Mutating a minibinder against a glutamyl-tRNA amidotransferase

The binder covers a helical surface of glutamyl-tRNA amidotransferase from Candidatus Spechtbacteria, where exposed leucines lie among charged and polar side chains. It is a 92-residue minibinder that meets these helices with a beta sheet. All structures and binding effects described here are computed, and none has been measured.

Target sequence, possibly one domain of the protein: MSAKKQVQQDLVVATKQNDELVRSVLRLLLSEINLKEIELGKKEEGLSEEEIQQVVLREMKKRVEAVEQYTRGGREELAARERDEAEVLKKYAPEQIGDEELISIIDDTIKKVGASNISDIGKVMRGVMAAVGSRADGSRVSAMVRERLSR

Starting binder: MSEEERLKELLLKAVREAAEEHGYKVISEFALLIEDIIDTIFVLKDENGKYVYFFVKYDGGKVSIEAAYGMDPEERMKLFESARKKFEELRQ

Predicted starting complex, target first:
């Protein structure tokens, strides 16, 4: 079953359960999927599973950034809502690579490109992101790469 | 066509027409009918090219705004009242 169909089915369930949080998030997710289909000229065939995953990741990133902004502004109730929305979206996100595997890929990439200090971060990041793709967030990867290069 | 499906089509038409009369371009529209609940989901574009999201629900004989992003409160209420009025006229 496609991810889009799963979102639609989950929206039906959330509506029957009066789950306003899930309904709100999934309606918006469907609207973003439909919009991306139009933008890419794929209304008839629909988005690939990978394209849907990228929509989900972008929507999650918006919520994570909003949490940060609301927290900094002292708006804790709004931050909490954004966290809850991100959690709903997580169900549709690609599986994330674990820290141990990510560290191994980072160390291997550092060796392959001959990186020795923070000025090499761009080369390391390009290699790591090529290997992990959507399985690790760029901000997470960047933080770990910086740590590994700053010995 | 069931009465619920008829109401779904009428609500879509009402929201679409109200949006167009208020200067929005309809980019995407769809609706979900789950028992007696109708969720309409519209993505619109304003005159400046900004995306606006407008979601209207019918439940238990009542039309309400479920979500509106990209609109100030006064514009949201004007659009909603226009859509609600059109819907009530159409279903008579």
């Amino acid at each position: 079953m496609s991810a889009k169909k799963q979102v639609q089915q989950d929206l039906v369930v959330a509506t029957k359960q009066n789950d306003e949080l899930v309904r709100s998030v999934l309606r918006l997710l469907l609207s973003e999927i439909n919009l991306k289909e139009i933008e890419l000229g794929k209304k008839e065939e629909g988005l690939s599973e990978e394209e849907i995953q990228q929509v989900v990741l972008r929507e999650m990133k918006k919520r994570v950034e909003a949490v940060e902004q609301y927290t900094r502004g002292g708006r804790e109730e709004l931050a909490a809502r954004e966290r809850d929305e991100a959690e709903v979206l997580k169900k549709y996100a690609p599986e994330q690579i674990g820290d141990e595997e990510l560290i191994s890929i980072i160390d291997d990439t550092i060796k392959k490109v001959g990186a020795s200090n923070i000025s090499d971060i761009g080369k390391v990041m390009r290699g790591v992101m090529a290997a992990v793709g959507s399985r690790a967030d760029g901000s997470r990867v960047s933080a770990m790469v910086r740590e590994r290069l700053s010995r | 066509m069931s009465e619920e499906e008829r109401l779904k089509e009428l609500l879509l038409k009402a929201v679409r027409e109200a949006a167009e009369e208020h200067g929005y371009k309809v980019i995407s529209e769809f609706a979900l009918l789950i028992e007696d609940i109708i969720d309409t989901i519209f993505v619109l574009k304003d005159e400046n090219g900004k995306y606006v999201y407008f979601f209207v629900k019918y439940d238990g004989g009542k039309v309400s705004i479920e979500a509106a992003y990209g609109m100030d409160p006064e514009e949201r209420m004007k659009l909603f009242e226009s859509a609600r009025k059109k819907f009530e006229e159409l279903r008579q």

Each design is made from, and compared with, the best one so far, called the template. Mutations are always in the binder.

Might the Y51F/E66M variant be expected to bind more poorly? Yes, poorer binding is expected. Phe51 rests on the target's Leu35 as the tyrosine did. Met66, in a loop, still touches the target's Arg27 but loses the glutamate's salt bridges to it and to Arg23. That loss may matter while the binder's positive Lys57 sits near Arg23. The starting binder remains the template.

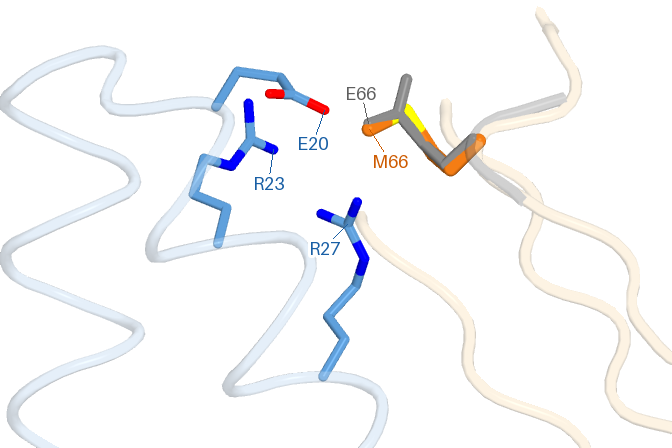
E66M beside the target's Glu20, Arg23 and Arg27, with the old side chain gray, the new one orange and target residues blue. Dashes in these pictures mark polar contacts in a single prediction; some don't hold up in repeat predictions, and the text doesn't count them.

After L10I/Y51W/Y53L, does predicted binding go down? Yes, steeply, and no reliable bound arrangement emerges. In the template, Tyr51 covers the target's Leu35, and Tyr53 lies across its Leu28, Ser31 and Glu32, hydrogen bonding to the glutamate. Leu10, in the binder's first helix, makes no lasting contact. Reshaping both neighboring tyrosines may spoil the fit, but the mutations cannot be separated.

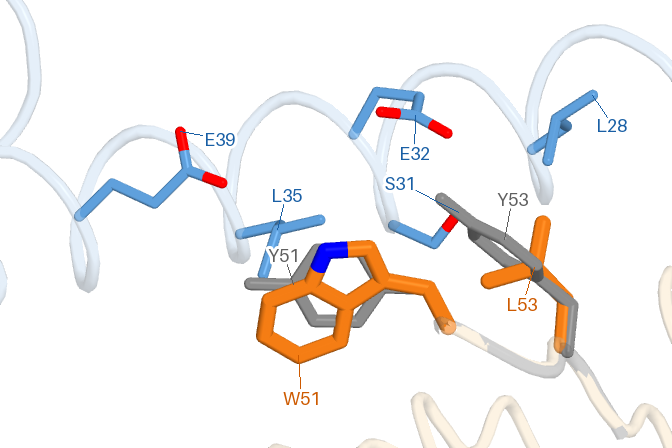
Y53L and Y51W laid onto the template's pose, with the target's Leu28, Ser31, Glu32, Leu35 and Glu39.

Does I34V/I38V/Y53F damage the interface? No, predicted binding holds, and the template stays. Val34 meets the target's Val12, Thr15 and Lys16 just as isoleucine did, and binder position 38 stays out of the interface. Phe53 gives up the hydrogen bond to the target's Glu32 but adds contact with its Leu35, so the hydroxyl appears dispensable.

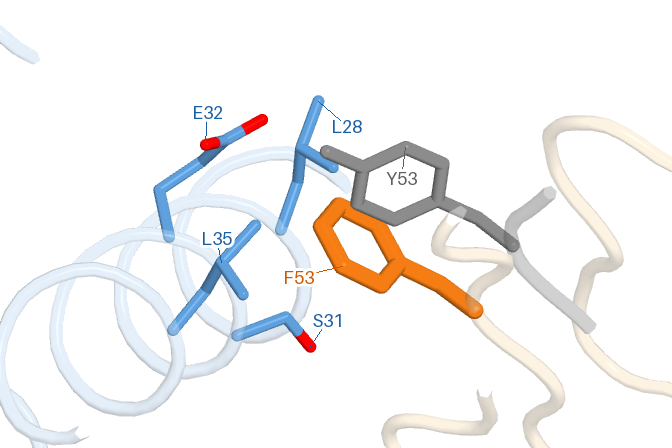
Y53F with the target's Leu28, Ser31, Glu32 and Leu35.

What consequence does Y53H/F55S have for binding? It is predicted to become weaker. His53, on the third strand, keeps the hydrogen bond to the target's Glu32 but no longer packs against it. Phe55 covered the target's Leu28, whereas the small serine only grazes Arg27. The lost nonpolar surface is a plausible cause.

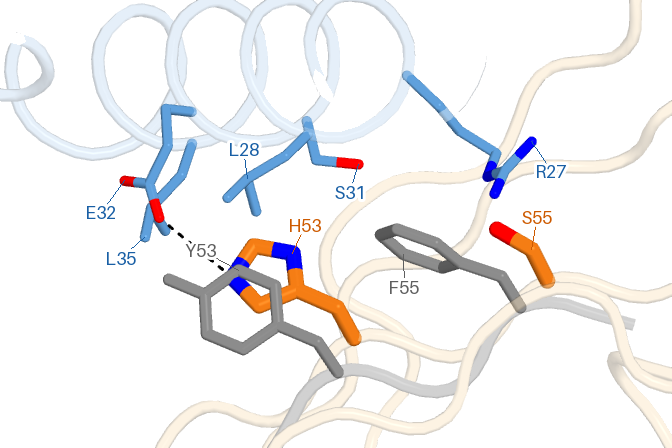
Y53H and F55S with the target's Arg27, Leu28, Ser31, Glu32 and Leu35.

Is the interaction likely to be reinforced by F30P/Y53P? No, it is likely to be severely undermined. Phe30 lay against the target's Leu30 and Asn34, but Pro30 scarcely reaches Asn34, and Pro53 only brushes Ser31. Both positions are in strands, where proline lacks the backbone NH for sheet hydrogen bonds, so the sheet itself may also suffer.

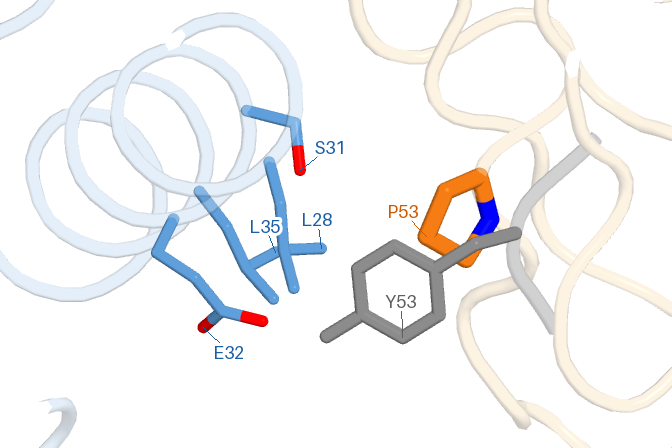
Y53P with the target's Leu28, Ser31, Glu32 and Leu35.

How is binding affected by D39E/Y69T? Very negatively, the prediction says. Glu39, on the second strand, keeps the salt bridges to the target's Arg23 and Arg27 but loses the aspartate's packing on Arg27. Thr69 drops the tyrosine's faint contacts with the target's Ser24 and Leu28. Elsewhere, the binder's Phe30 and Tyr53 stop packing against Asn34 and Glu32, respectively. The longer acid may shift the sheet, though its effect is not isolated.

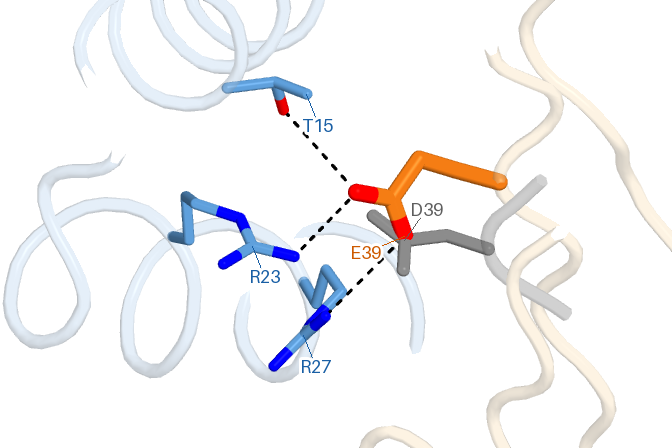
D39E with the target's Thr15, Arg23 and Arg27.

Might L32I/Y53F/F55Y be expected to bind more poorly? Yes, it should. Ile32 keeps the contact with the target's Leu11, and Phe53 again reaches Leu35. Tyr55 trades the target's Leu28 for Arg27 and a hydrogen bond to Ser31, while the binder's Phe30 loses both its partners. Since Y53F was tolerated earlier, suspicion falls on the other mutations.

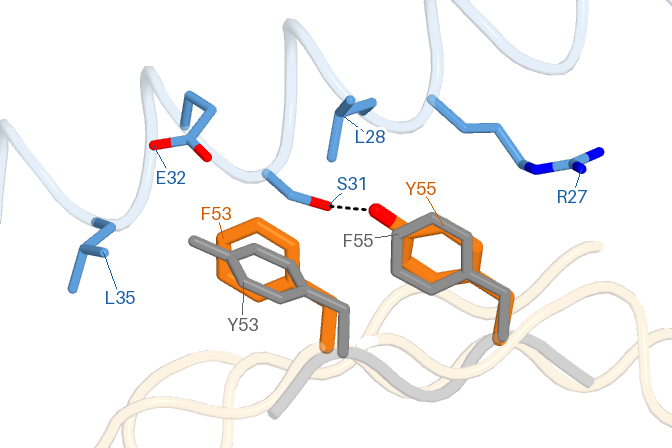
Y53F and F55Y with the target's Arg27, Leu28, Ser31, Glu32 and Leu35.

With I27L/K57R/E66R, does predicted binding fall? Yes, sharply, leaving no dependable model of the complex. The binder's Ile27 touched the target's Ile38, Lys57 was near its Arg23, and Glu66 paired with Arg23 and Arg27. Arginines at both 57 and 66 would confront that positive patch with like charge, so repulsion is a reasonable inference.

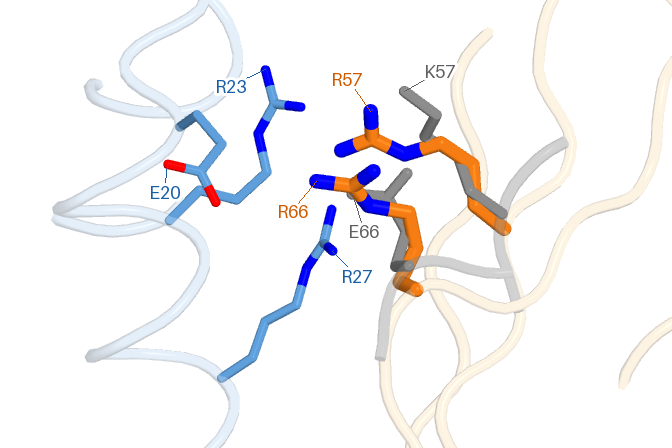
E66R and K57R with the target's Glu20, Arg23 and Arg27.

Does F30E/I34V harm the interface? No, it likely benefits binding, and this design becomes the template. Glu30, on the first strand, still lies against the target's Leu30 and now hydrogen bonds to Gln8 and Asn34, whose amides suit a carboxylate better than a phenyl ring. Val34 keeps the isoleucine's partners. It also appeared in a neutral design, which suggests, without proving, that Glu30 brings the gain.

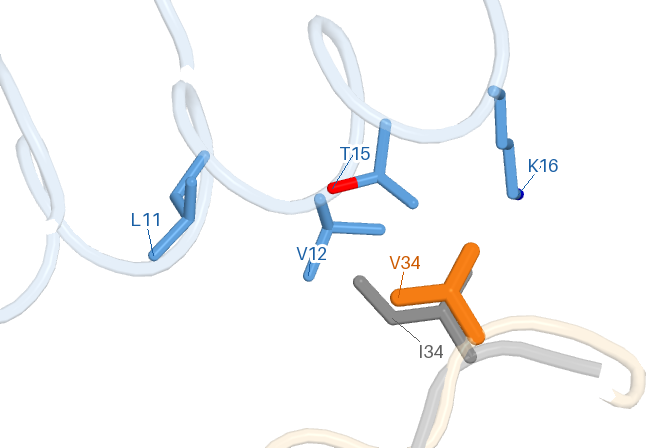
I34V with the target's Leu11, Val12, Thr15 and Lys16.

What does V43I/Y53F do to binding? Little, as modelled, so it is not adopted. Ile43 stays on the target's Leu35 and swaps Ser31 for Asn34. Phe53 again exchanges its hydrogen bond for contact with Leu35. These trades seem roughly even.

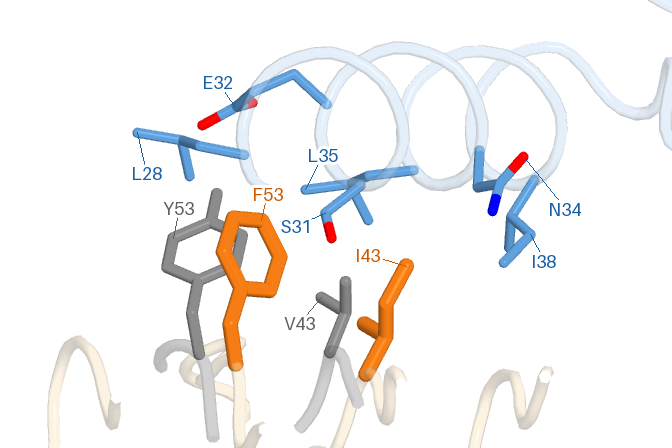
Y53F and V43I with the target's Leu28, Ser31, Glu32, Asn34, Leu35 and Ile38.

Is the interaction likely to be strengthened by E30K/F55E? No, it is predicted to be far weaker, with no trustworthy pose. Lysine cannot accept hydrogen bonds from the target's Gln8 and Asn34 as Glu30 can. Glu55 puts a charge where the template's ring lies over the target's Arg27, Leu28 and Ser31. Either could be responsible.

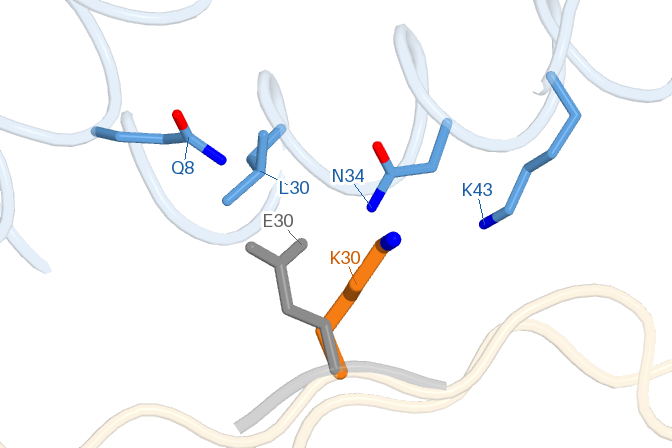
E30K laid onto the template's pose, with the target's Gln8, Leu30, Asn34 and Lys43.

How does binding respond to Y53F/K57L/E66P? Positively, by prediction, making this the new template. Leu57 removes the positive charge near the target's Arg23 and packs against Thr15. Pro66 abandons the salt bridge to Arg27, perhaps affordable once Lys57 is gone. Phe53 reaches Leu35 as before. The binder's Glu35 also gains a salt bridge to the target's Lys16, while Asp39 loses its bridge to Arg23. Y53F featured in neutral designs, so the other two mutations are the likelier source of the gain.

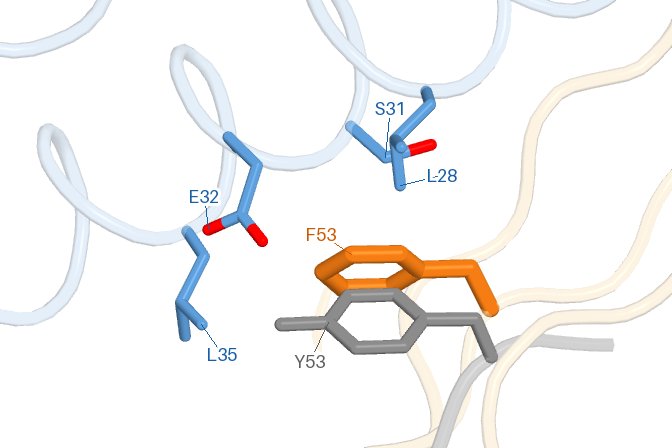
Y53F with the target's Leu28, Ser31, Glu32 and Leu35.

Might I27M/S28N/N48K be expected to bind more poorly? No, binding should be similar, and the template stands. Met27 keeps the contact with the target's Ile38 and adds a backbone hydrogen bond with its Lys43. Asn28 settles against the target's Asn34, which serine only skimmed, and loop position 48 makes no regular contact either way. Elsewhere Asp39 regains the target's Arg23 while Glu35 loses Lys16, so gains and losses may cancel.

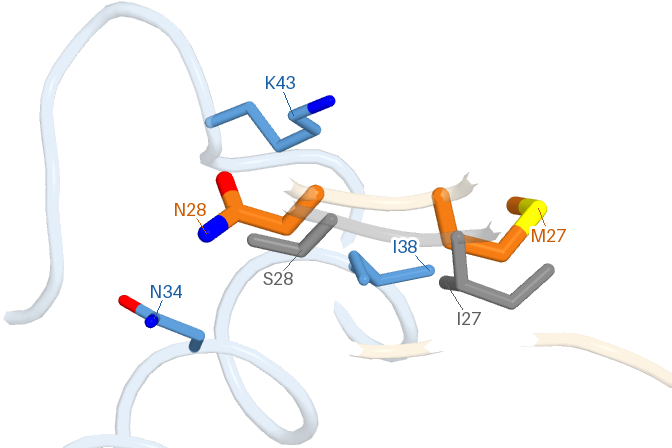
I27M and S28N with the target's Asn34, Ile38 and Lys43.

After I37K/F53N/Y69K, does predicted binding drop? No, it stays level, and nothing is carried forward. Lys37 leaves the target's Lys16 to hydrogen bond with Asn18 and the backbone of Thr15. Asn53 gives up the target's Leu28 and Leu35 but hydrogen bonds to Ser31 and Glu32. Lys69 exchanges Leu28 for a salt bridge to the target's Glu82. The polar contacts seem to compensate for lost packing, so a ring at 53 is not indispensable.

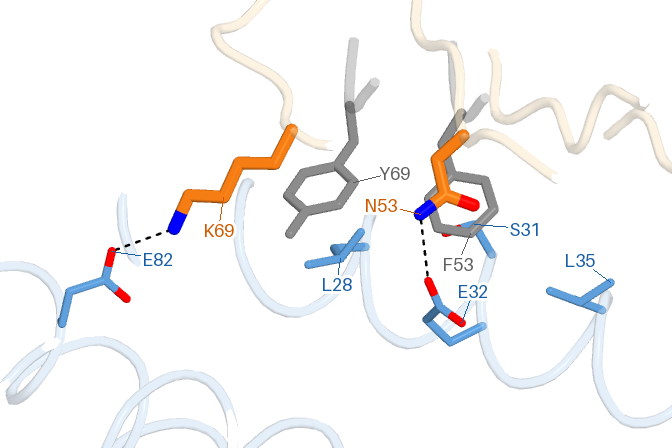
F53N and Y69K with the target's Leu28, Ser31, Glu32, Leu35 and Glu82.

Does D39Y/V56D/I65F damage the interface? Yes, binding likely suffers badly, and no convincing complex is found. Tyr39 cannot replace the aspartate's salt bridge to the target's Arg27. Asp56 introduces charge at a strand position that hardly touched the target, possibly disturbing the fold, and Phe65 enlarges a loop residue that rested on the target's Arg23. Their separate costs are unknown.

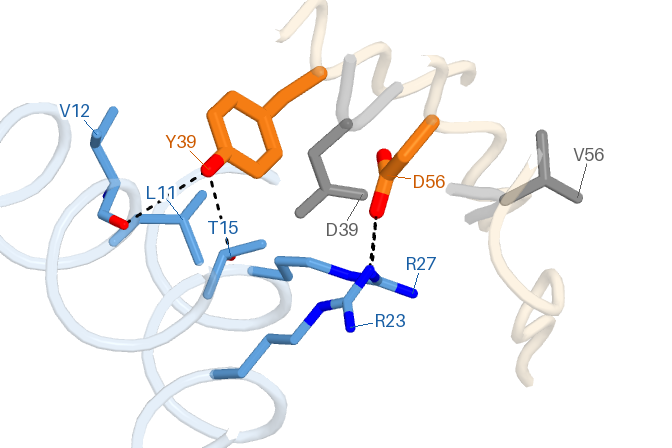
D39Y and V56D with the target's Leu11, Val12, Thr15, Arg23 and Arg27.

What consequence does I27M/V43I have? Predicted binding is essentially unchanged, so the template is kept. Met27 again touches the target's Ile38 and makes a backbone hydrogen bond with its Lys43. Ile43 of the binder leaves the target's Ser31 and spans Asn34, Leu35 and Ile38, while Glu35 loses its bridge to Lys16. Extra bulk here is accommodated without evident benefit.

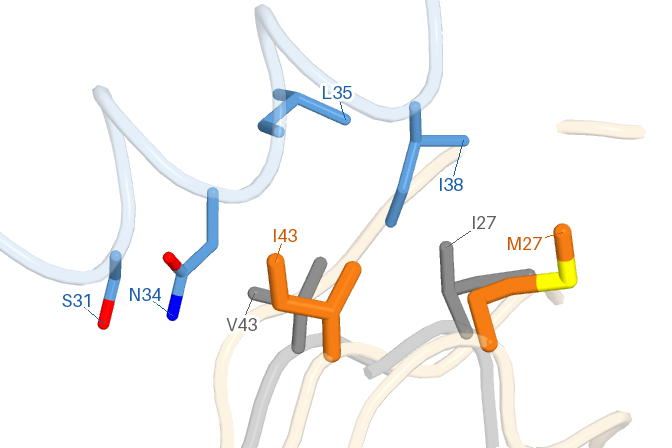
V43I and I27M with the target's Ser31, Asn34, Leu35 and Ile38.

The best design overall carries F30E/I34V/Y53F/K57L/E66P. It is predicted to bind far better than the starting binder, with a confidently modelled interface.

Final binder: MSEEERLKELLLKAVREAAEEHGYKVISEEALLVEDIIDTIFVLKDENGKYVFFFVLYDGGKVSIPAAYGMDPEERMKLFESARKKFEELRQ

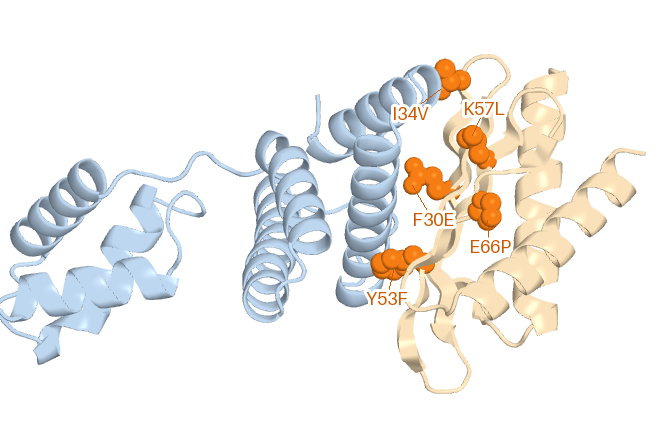
The final complex, with the target pale blue, the binder pale orange and side chains that differ from the start as orange spheres.

The predictions favor a largely nonpolar sheet with acids in particular places. Binder residues Ile27, Ile41, Val43, Tyr51, Phe53 and Tyr69 cover the target's Leu28, Leu30, Leu35 and Ile38, while Leu32 and Val34 cover its Leu11 and Val12. Phenylalanine is preferred at binder position 55, against the target's Arg27 and Ser31. Position 53 takes tyrosine or phenylalanine, or asparagine alongside other polar changes, and positions 27, 34 and 43 tolerate similar hydrophobic residues.

Among the binder's acids, the models favor Glu30 facing the target's Gln8 and Asn34, and the short Asp39 paired with its Arg27. They also favor leucine at 57 together with proline at 66. They argue against adding positive charge near the target's Arg23 and Arg27, putting proline in the contacting strands, and replacing Asp39 or Phe55, although each warning comes from designs with several mutations.